Fitting a minibinder to a bacterial HAD-IA family hydrolase

A methionine on a target helix lies at the heart of this binding site, with an aspartate to one side and a loop bearing histidine and phenylalanine to the other. The target is a bacterial HAD-IA family hydrolase, and its partner is a 67-residue minibinder.

Target sequence: MAVQGIIFGLDGVMVSMREPLGKLSPDDILPGVMALLARLKSRRVKLAVASSGKDMQFVLKRIGLEHFFDAVVDGSGIREGEPDPEVYLEAANKLGLLPEGCLVVEAGDAGVEAAVAGGMKVLAVGSAWENPKADYRSRALRSVDLDLILK

Starting binder sequence: DDFAKIYARLEEIMGKSNDDKTDKAIKMLIKFLEKSPNGKLVKQFLEMGEEEIESFIEFFKEIAEKQ

Modelled complex:
């Protein structure tokens, strides 16, 4: 099944969260993210961001991406965080997609495990980029081959 | 300087458009870029080609329609 939706993790994928939350700005958006979002928009792929963290809306507002996603899932009501697949399954459901039609982008090993457990394809980036459980891996978002990963 | 470069590119697109939705979307994108205190966001946009910039204008058109 072709990929119809991309579900982004937050920290290490979209944003560097090394600063206190109140100091975050659009400058903390990781390199290559804006180009990737643009390329995905031209492909008419549905976009979600999901994290078991509780500050998702605040972070998105601080970095100026509050309205860029078809679905936003935070972990306020999530009983089990990653590696439990709940957060990613909820994201797929909000996009109106089966897990098989989704690709998760993750920079954490627990998030990769959660996506695999949820029956989703995974692109591992950042500190998880060598994770052997991922379907695809890239050191940098700028170098991602969309023709490959969206098949 | 980097902001001036991307602003000029966006003004050129706006000048070619007779579409109010495109003009509104470009103004929203400019406001987004203005939130870049150290210019890192602006540099990401400078690295994008015209097609990618136009895709982002489409993002802002959709955002404007939902408000």
């Amino acid at each position: 099944m072709a990929v119809q939706g991309i579900i982004f993790g937050l920290d290490g994928v979209m944003v560097s969260m090394r600063e206190p939350l109140g100091k975050l700005s659009p400058d903390d958006i990781l390199p290559g993210v804006m180009a990737l979002l643009a390329r995905l928009k031209s492909r008419r792929v549905k976009l979600a961001v999901a994290s078991s963290g509780k500050d998702m809306q605040f972070v998105l507002k601080r970095i100026g991406l509050e309205h860029f996603f078809d679905a936003v899932v935070d972990g306020s009501g999530i009983r089990e965080g990653e590696p439990d697949p709940e957060v990613y399954l909820e994201a797929a459901n909000k996009l109106g997609l089966l897990p098989e039609g989704c690709l998760v982008v993750e920079a954490g090993d627990a998030g990769v495990e959660a996506a695999v457990a949820g029956g989703m394809k995974v692109l591992a980036v950042g500190s998880a980029w060598e994770n052997p459980k991922a379907d695809y891996r890239s050191r940098a978002l700028r170098s991602v081959d969309l023709d490959l990963i969206l098949k | 300087d980097d902001f001036a470069k991307i602003y000029a590119r966006l003004e050129e697109i706006m000048g070619k458009s007779n579409d109010d939705k495109t003009d509104k979307a470009i103004k929203m994108l400019i406001k987004f870029l203005e939130k870049s205190p150290n210019g890192k966001l602006v540099k990401q946009f400078l690295e994008m080609g015209e097609e990618e910039i136009e895709s982002f204008i489409e993002f802002f058109k959709e955002i404007a329609e939902k408000q």

Nothing here is measured in a lab: every structure and outcome is a computed prediction. Each trial edits the best binder so far, called the baseline.

Is Glu62 to Lys worth making for tighter binding? No, it is predicted to bind far worse. Glu62, on binder helix 4, forms a salt bridge with the target's Lys41, while the new lysine finds no lasting partner. Reversing the charge probably turns an attraction into a repulsion.

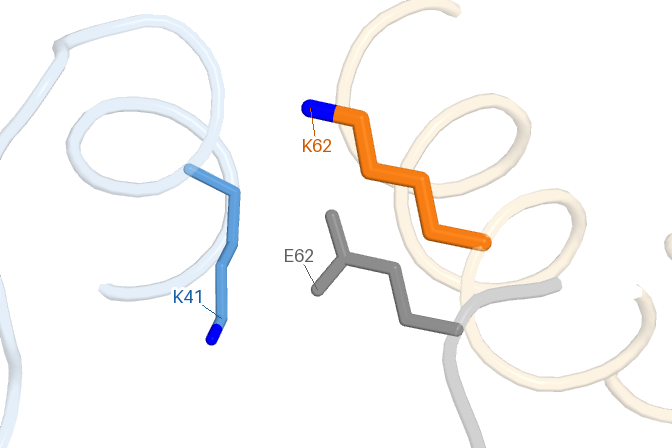
Glu62 to Lys beside target Lys41, with the old side chain gray, the new one orange and the target blue. Dashes in these pictures mark polar contacts in a single prediction; the description keeps to bonds found in a majority of the models.

Does pairing Phe56 to Tyr with Glu62 to Ala leave binding unchanged? No, predicted binding falls sharply. Phe56, also on helix 4, nestles among the target's Met34, Leu37, Ala38 and Phe68, whereas tyrosine keeps only Met34. Its hydroxyl may suit this greasy patch poorly, but alanine also gives up the salt bridge to target Lys41, so the blame cannot be divided.

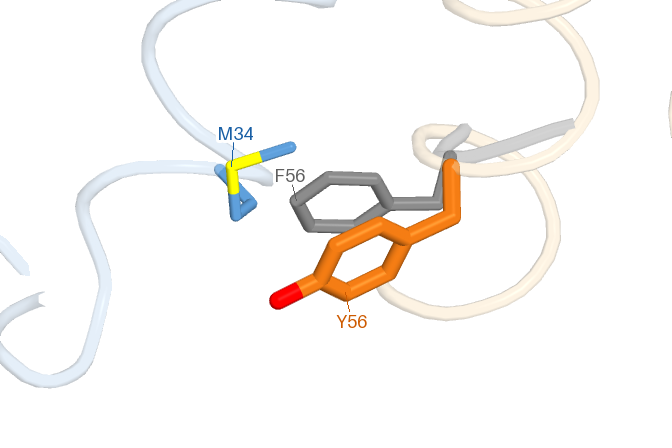
Phe56 to Tyr near target Met34, with the old binder laid onto the new pose.

Is Gln44 to Asn bad news for binding? Yes, modelled binding suffers. From binder helix 3, Gln44 hydrogen-bonds to the target's backbone at Ile29, Leu30 and Met34. Asparagine only grazes Met34. It carries the same amide on a chain one carbon shorter, which suggests that reach matters here as well as chemistry.

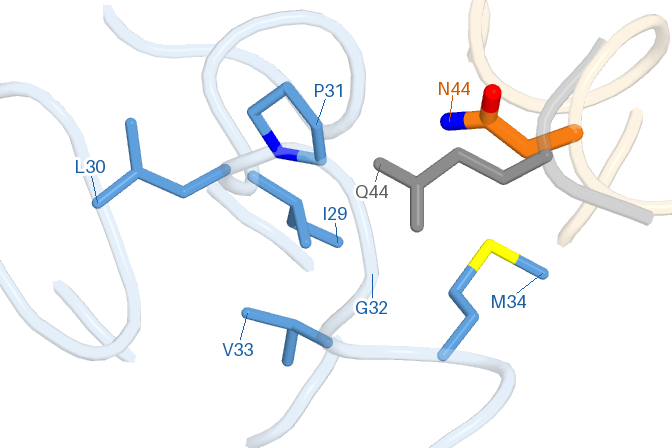
Gln44 to Asn beside the target stretch from Ile29 to Met34.

Would Leu41 to Trp with Phe56 to Val be worth synthesizing? No, binding is expected to be much weaker. In the baseline, Leu41 on helix 3 rests against the target's Pro26 and Met34, and Phe56 covers the neighboring hydrophobic patch. The variant cannot be placed reliably, so its contacts are unknown. Crowding at one position and a gap at the other are only possibilities.

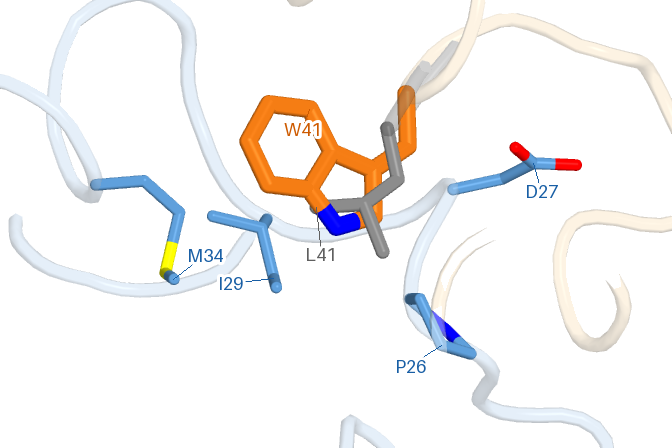
Leu41 to Trp with target Pro26, Asp27, Ile29 and Met34.

Does binding stay the same with Ile63 to Thr? No, it goes down in the prediction. Ile63 on helix 4 touches the target's His67 and Phe68, and threonine retains only His67. The smaller, more polar side chain probably covers these rings less well.

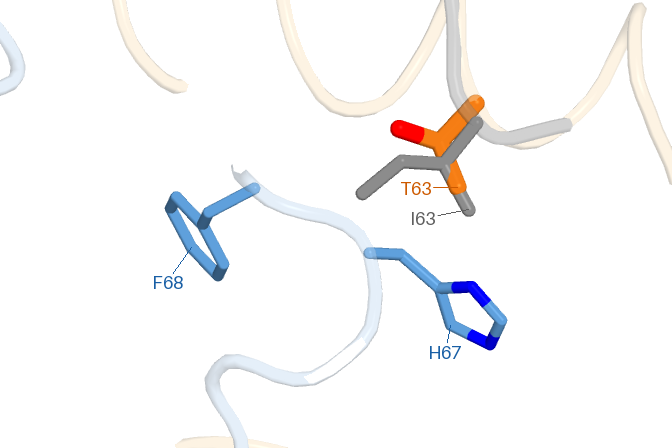
Ile63 to Thr beside target His67 and Phe68.

Does Phe60 to Tyr spell trouble for binding? No, the predicted effect is neutral. Either ring at this helix 4 position leans on the target's Phe68, so there seems to be room for the hydroxyl. Binder Phe56 loses touch with target Leu37 at no evident cost.

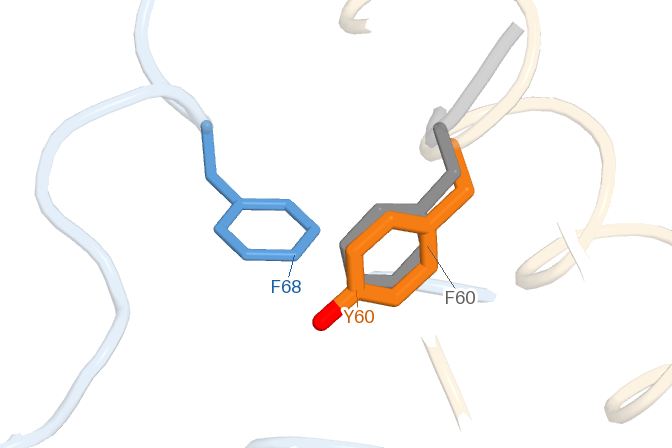
Phe60 to Tyr beside target Phe68.

If tighter binding is the goal, is Glu52 to Trp worth making? No, it is predicted to bind worse. Glu52 on helix 4 lies against the target's Ala38 and Arg39, where its negative charge may complement the arginine. Tryptophan makes no consistent contact, so its larger surface apparently goes unused.

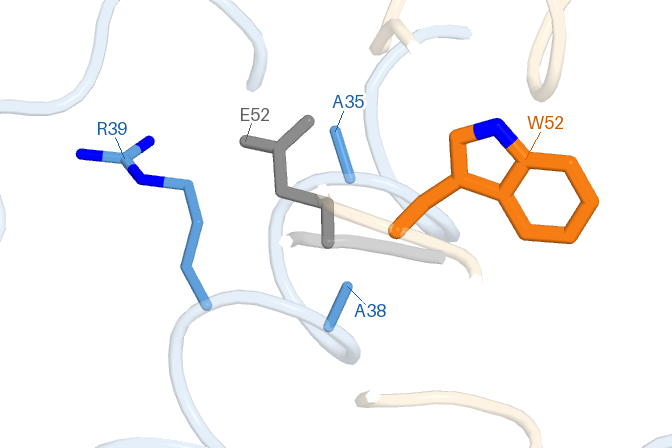
Glu52 to Trp with target Ala35, Ala38 and Arg39.

Does Ser55 to Val leave binding where it is? No, predicted binding goes up. Both side chains sit on helix 4 against the target's Ala38 and Lys41, but valine plausibly offers a better nonpolar match for the alanine's methyl group and the lysine's carbon chain. Contacts also shift elsewhere: binder Phe59 trades target Leu37 for His67, and binder Asn38 gains a hydrogen bond to target Asp27. Val55 joins the baseline.

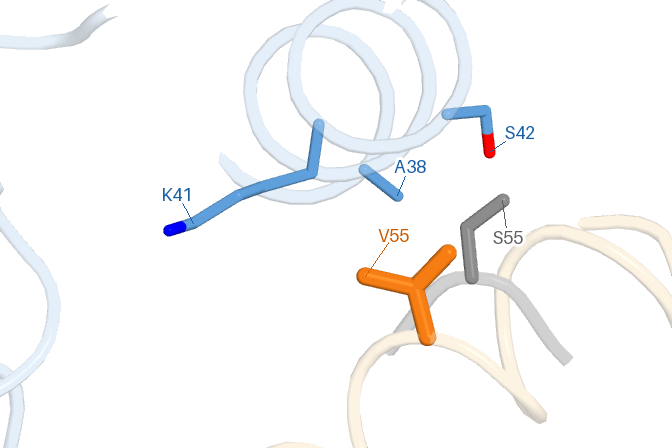
Ser55 to Val with target Ala38, Lys41 and Ser42.

Is Gln44 to Ile together with Met48 to Ile bad news? Yes, computed binding suffers badly. Ile44 has no side-chain amide to bond with the target backbone and only brushes target Met34. In the loop after helix 3, Met48 lies across the target's Met34 and Ala35, while Ile48 scarcely reaches Ala35. Either loss could contribute.

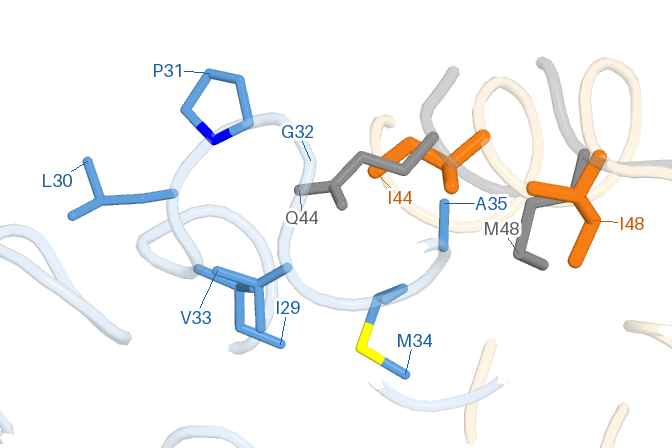
Gln44 to Ile and Met48 to Ile along the target stretch from Ile29 to Ala35.

Is a variant with Glu52 to Arg and Phe59 to Asp worth synthesizing? No, its predicted binding is far weaker. The baseline sets Glu52 against the target's Ala38 and Arg39, and Phe59, further along helix 4, against the target's His67 and Phe68. No trustworthy arrangement emerges for the variant. Arginine facing arginine and a carboxylate replacing an aromatic ring both look unfavorable, but neither is tested alone.

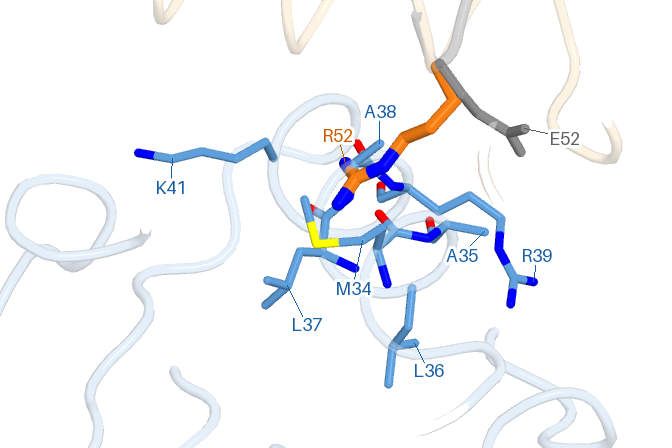
Glu52 to Arg near target Met34 through Arg39 and Lys41, with the variant laid onto the earlier design's pose.

Do Gln44 to Leu and Ile63 to Leu together leave binding unchanged? No, modelled binding drops steeply. Leu63 keeps the contact that Ile63 has with target His67, but Leu44 has no stable hold on the target. The loss of glutamine's hydrogen bonds is the likelier cause, in keeping with the asparagine trial, though this pair does not isolate it.

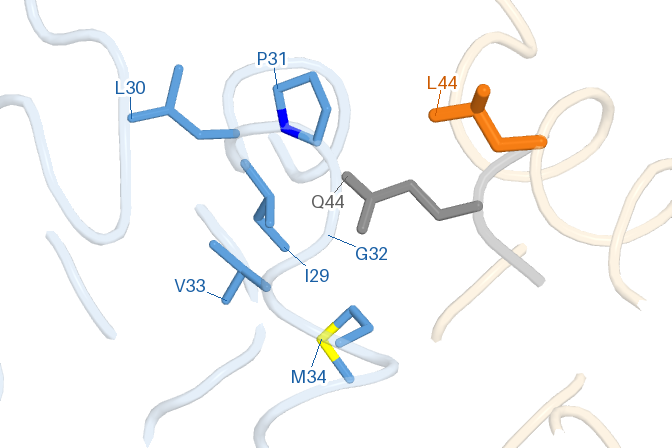
Gln44 to Leu beside the target stretch from Ile29 to Met34.

Does combining Leu41 to Trp with Phe56 to Leu hurt binding? Yes, the predicted loss is large. Trp41 still meets the target's Pro26 and Met34, but Leu56 keeps only target Phe68, letting go of Met34 and Ala38. Binder Gln44 also loses its bonds to the target backbone at Leu30 and Met34. Redistributing bulk may disturb the fit nearby, and either edit could be responsible.

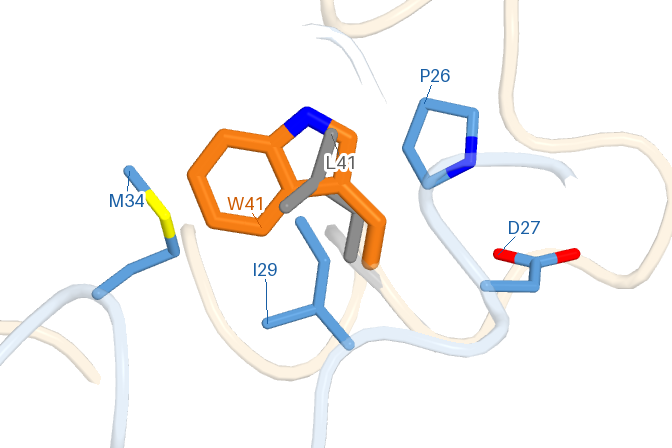
Leu41 to Trp among target Pro26, Asp27, Ile29 and Met34.

Is Ser36 to Ile worth making for a tighter grip? No, weaker binding is expected. Ser36, in the loop between helices 2 and 3, hydrogen-bonds to the target's Asp27, which isoleucine can only lean against. Binder Lys35 and Pro37 also lose their contacts with target Pro26 and Ser25, respectively. A small hydroxyl seems the better partner for the aspartate.

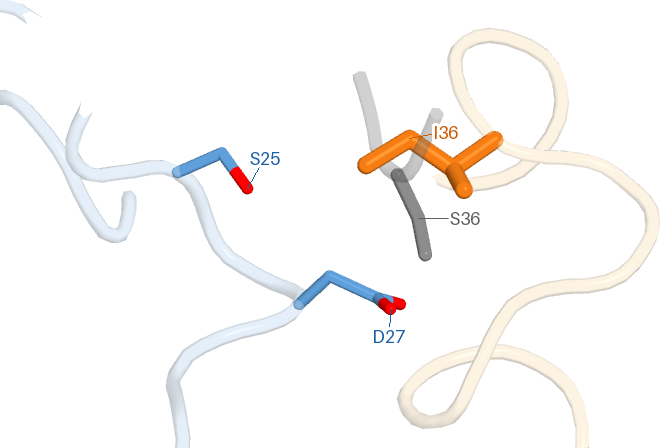
Ser36 to Ile beside target Ser25 and Asp27.

Does binding hold steady with Phe59 to Leu? Yes, it is about the same in the prediction. Leucine keeps the contact with target Phe68 and gives up His67, while binder Phe60 comes into contact with Phe68 too. An aliphatic side chain appears adequate here, perhaps with that neighbor's help.

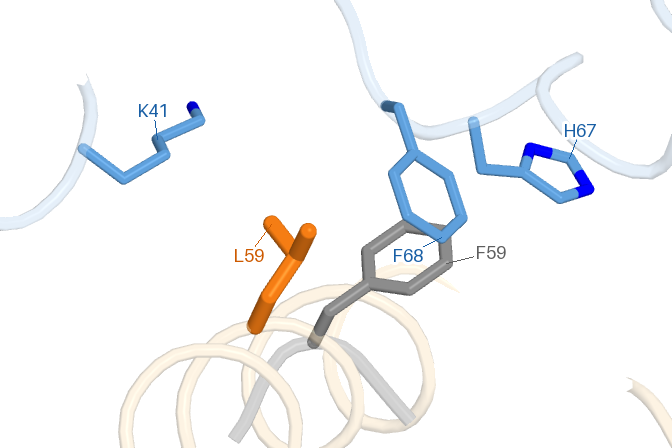
Phe59 to Leu with target Lys41, His67 and Phe68.

Is Lys40 to Arg plus Glu52 to Asp bad news for binding? No, the computed news is neutral. On helix 3, Arg40 preserves lysine's contacts with target Asp27, adds a hydrogen bond to that residue's backbone and forms a salt bridge with target Asp28. Asp52 stays against target Ala38 and forms a salt bridge with Arg39. The new pairings bring no clear gain, possibly because water competes for them, and neither edit is kept.

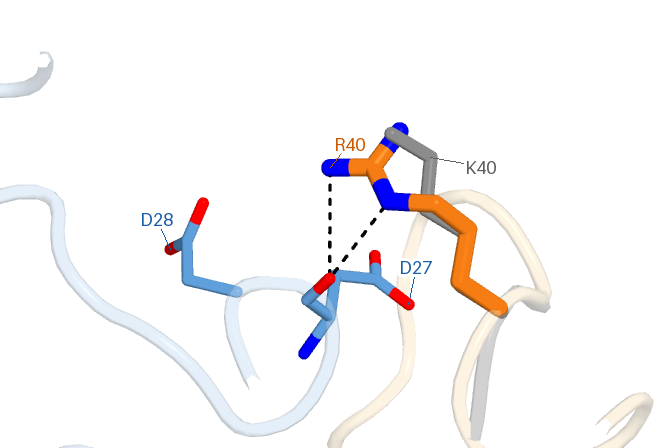
Lys40 to Arg beside target Asp27 and Asp28.

Would Pro37 to Thr with Phe59 to Tyr be worth synthesizing? Yes, likely so, as predicted binding improves. In the binder loop, Pro37 rests on the target's Ser25 and Asp27 but has no backbone NH to donate, whereas Thr37 hydrogen-bonds to Asp27 through its backbone. Tyr59 keeps the ring contacts with target His67 and Phe68 and adds hydrogen bonds to the target backbone at Gly64 and His67. Either edit or both may account for the gain, and both enter the baseline.

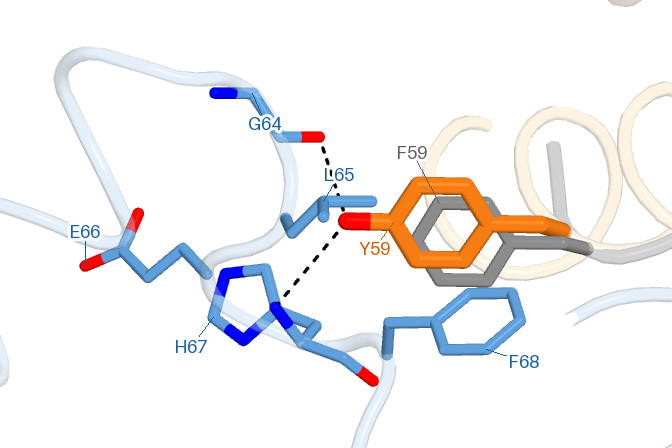
Phe59 to Tyr beside the target loop from Gly64 to Phe68.

Does Phe56 to Trp leave binding unchanged? Yes, modelled binding is about level. Tryptophan retains the target's Met34, Ala38 and Phe68, reaches Leu37 and Leu65, and hydrogen-bonds to the backbone of Met34. Binder Leu41 meanwhile loses contact with that methionine. The richer contacts do not explain the flat result, and Phe56 stays.

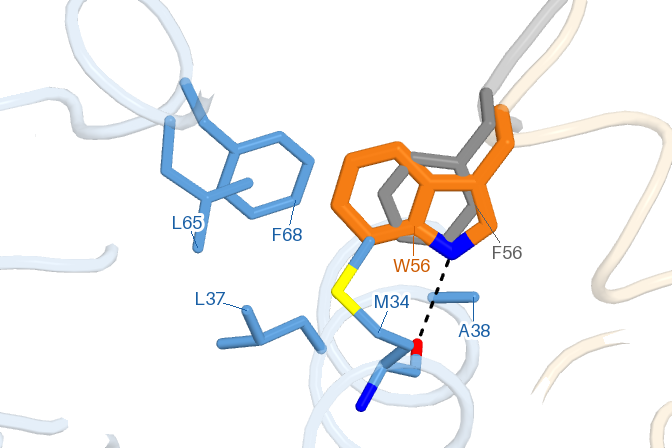
Phe56 to Trp among target Met34, Leu37, Ala38, Leu65 and Phe68.

Is Thr37 to Lys a setback for binding? No, it is predicted to be neutral. Lysine makes the same backbone hydrogen bond to target Asp27 as threonine, suggesting that the main chain does the work at this loop position.

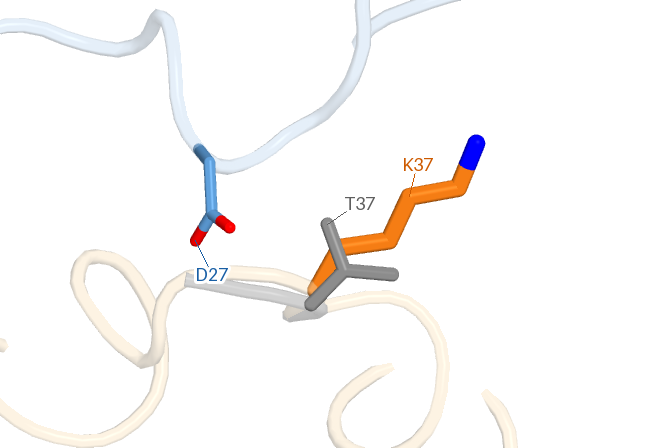
Thr37 to Lys beside target Asp27.

Is Asn38 to Lys worth making for tighter binding? Probably not, since computed binding looks unchanged. This loop residue stops nestling against target Asp27 but keeps its backbone hydrogen bond to it, which may be the contact that counts. As in the previous trial, a salt bridge between binder Glu47 and target Arg142 disappears without a clear penalty.

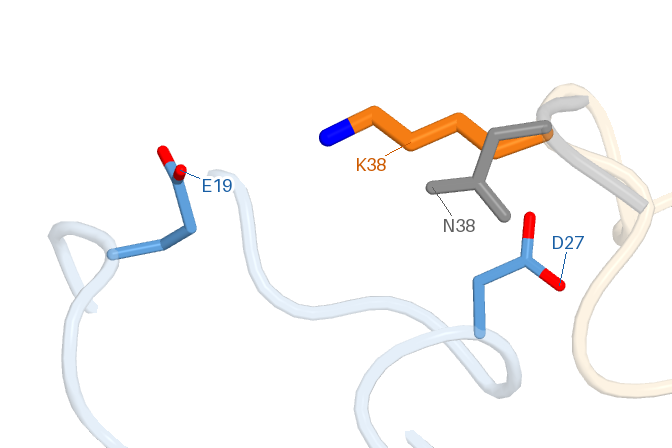
Asn38 to Lys with target Glu19 and Asp27.

The best design overall carries Pro37 to Thr, Ser55 to Val and Phe59 to Tyr. It is predicted to bind far better than the starting binder, and its interface is modelled with confidence.

Final binder sequence: DDFAKIYARLEEIMGKSNDDKTDKAIKMLIKFLEKSTNGKLVKQFLEMGEEEIEVFIEYFKEIAEKQ

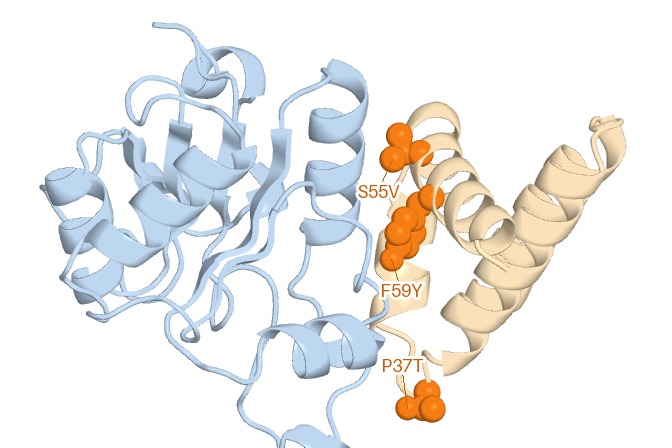
The whole final complex, with the target pale blue, the binder pale orange and the side chains that differ from the start as orange spheres.

At the center of this site, the predictions favor a binder that surrounds the target's Met34 with nonpolar side chains, here Phe32, Leu41, Phe45, Met48 and Phe56, while Gln44 reaches the target backbone. Every variant that replaces that glutamine fares worse. Binder position 56 accepts phenylalanine or tryptophan. Tyrosine, valine and leucine there appear only in much poorer variants, though always alongside another edit, and the same holds for tryptophan at binder position 41.

Around the target's Asp27, the predictions favor serine at binder position 36 and backbone hydrogen bond donors nearby, with some freedom of side chain at 37 and 38. Along helix 4 they favor an acid at 52 facing target Arg39, valine at 55 against target Ala38, and a ring or leucine at 59 over target Phe68. The best design uses tyrosine there, which also bonds to the target backbone.

The edits to avoid are those that shorten Gln44 or swap a well-placed polar residue for nonpolar bulk, as at binder positions 36 and 52. Lysine at 62 and threonine at 63 also weaken the starting binder's predicted hold, although neither position makes a steady contact in the final model. Extra contacts alone do not ensure tighter predicted binding.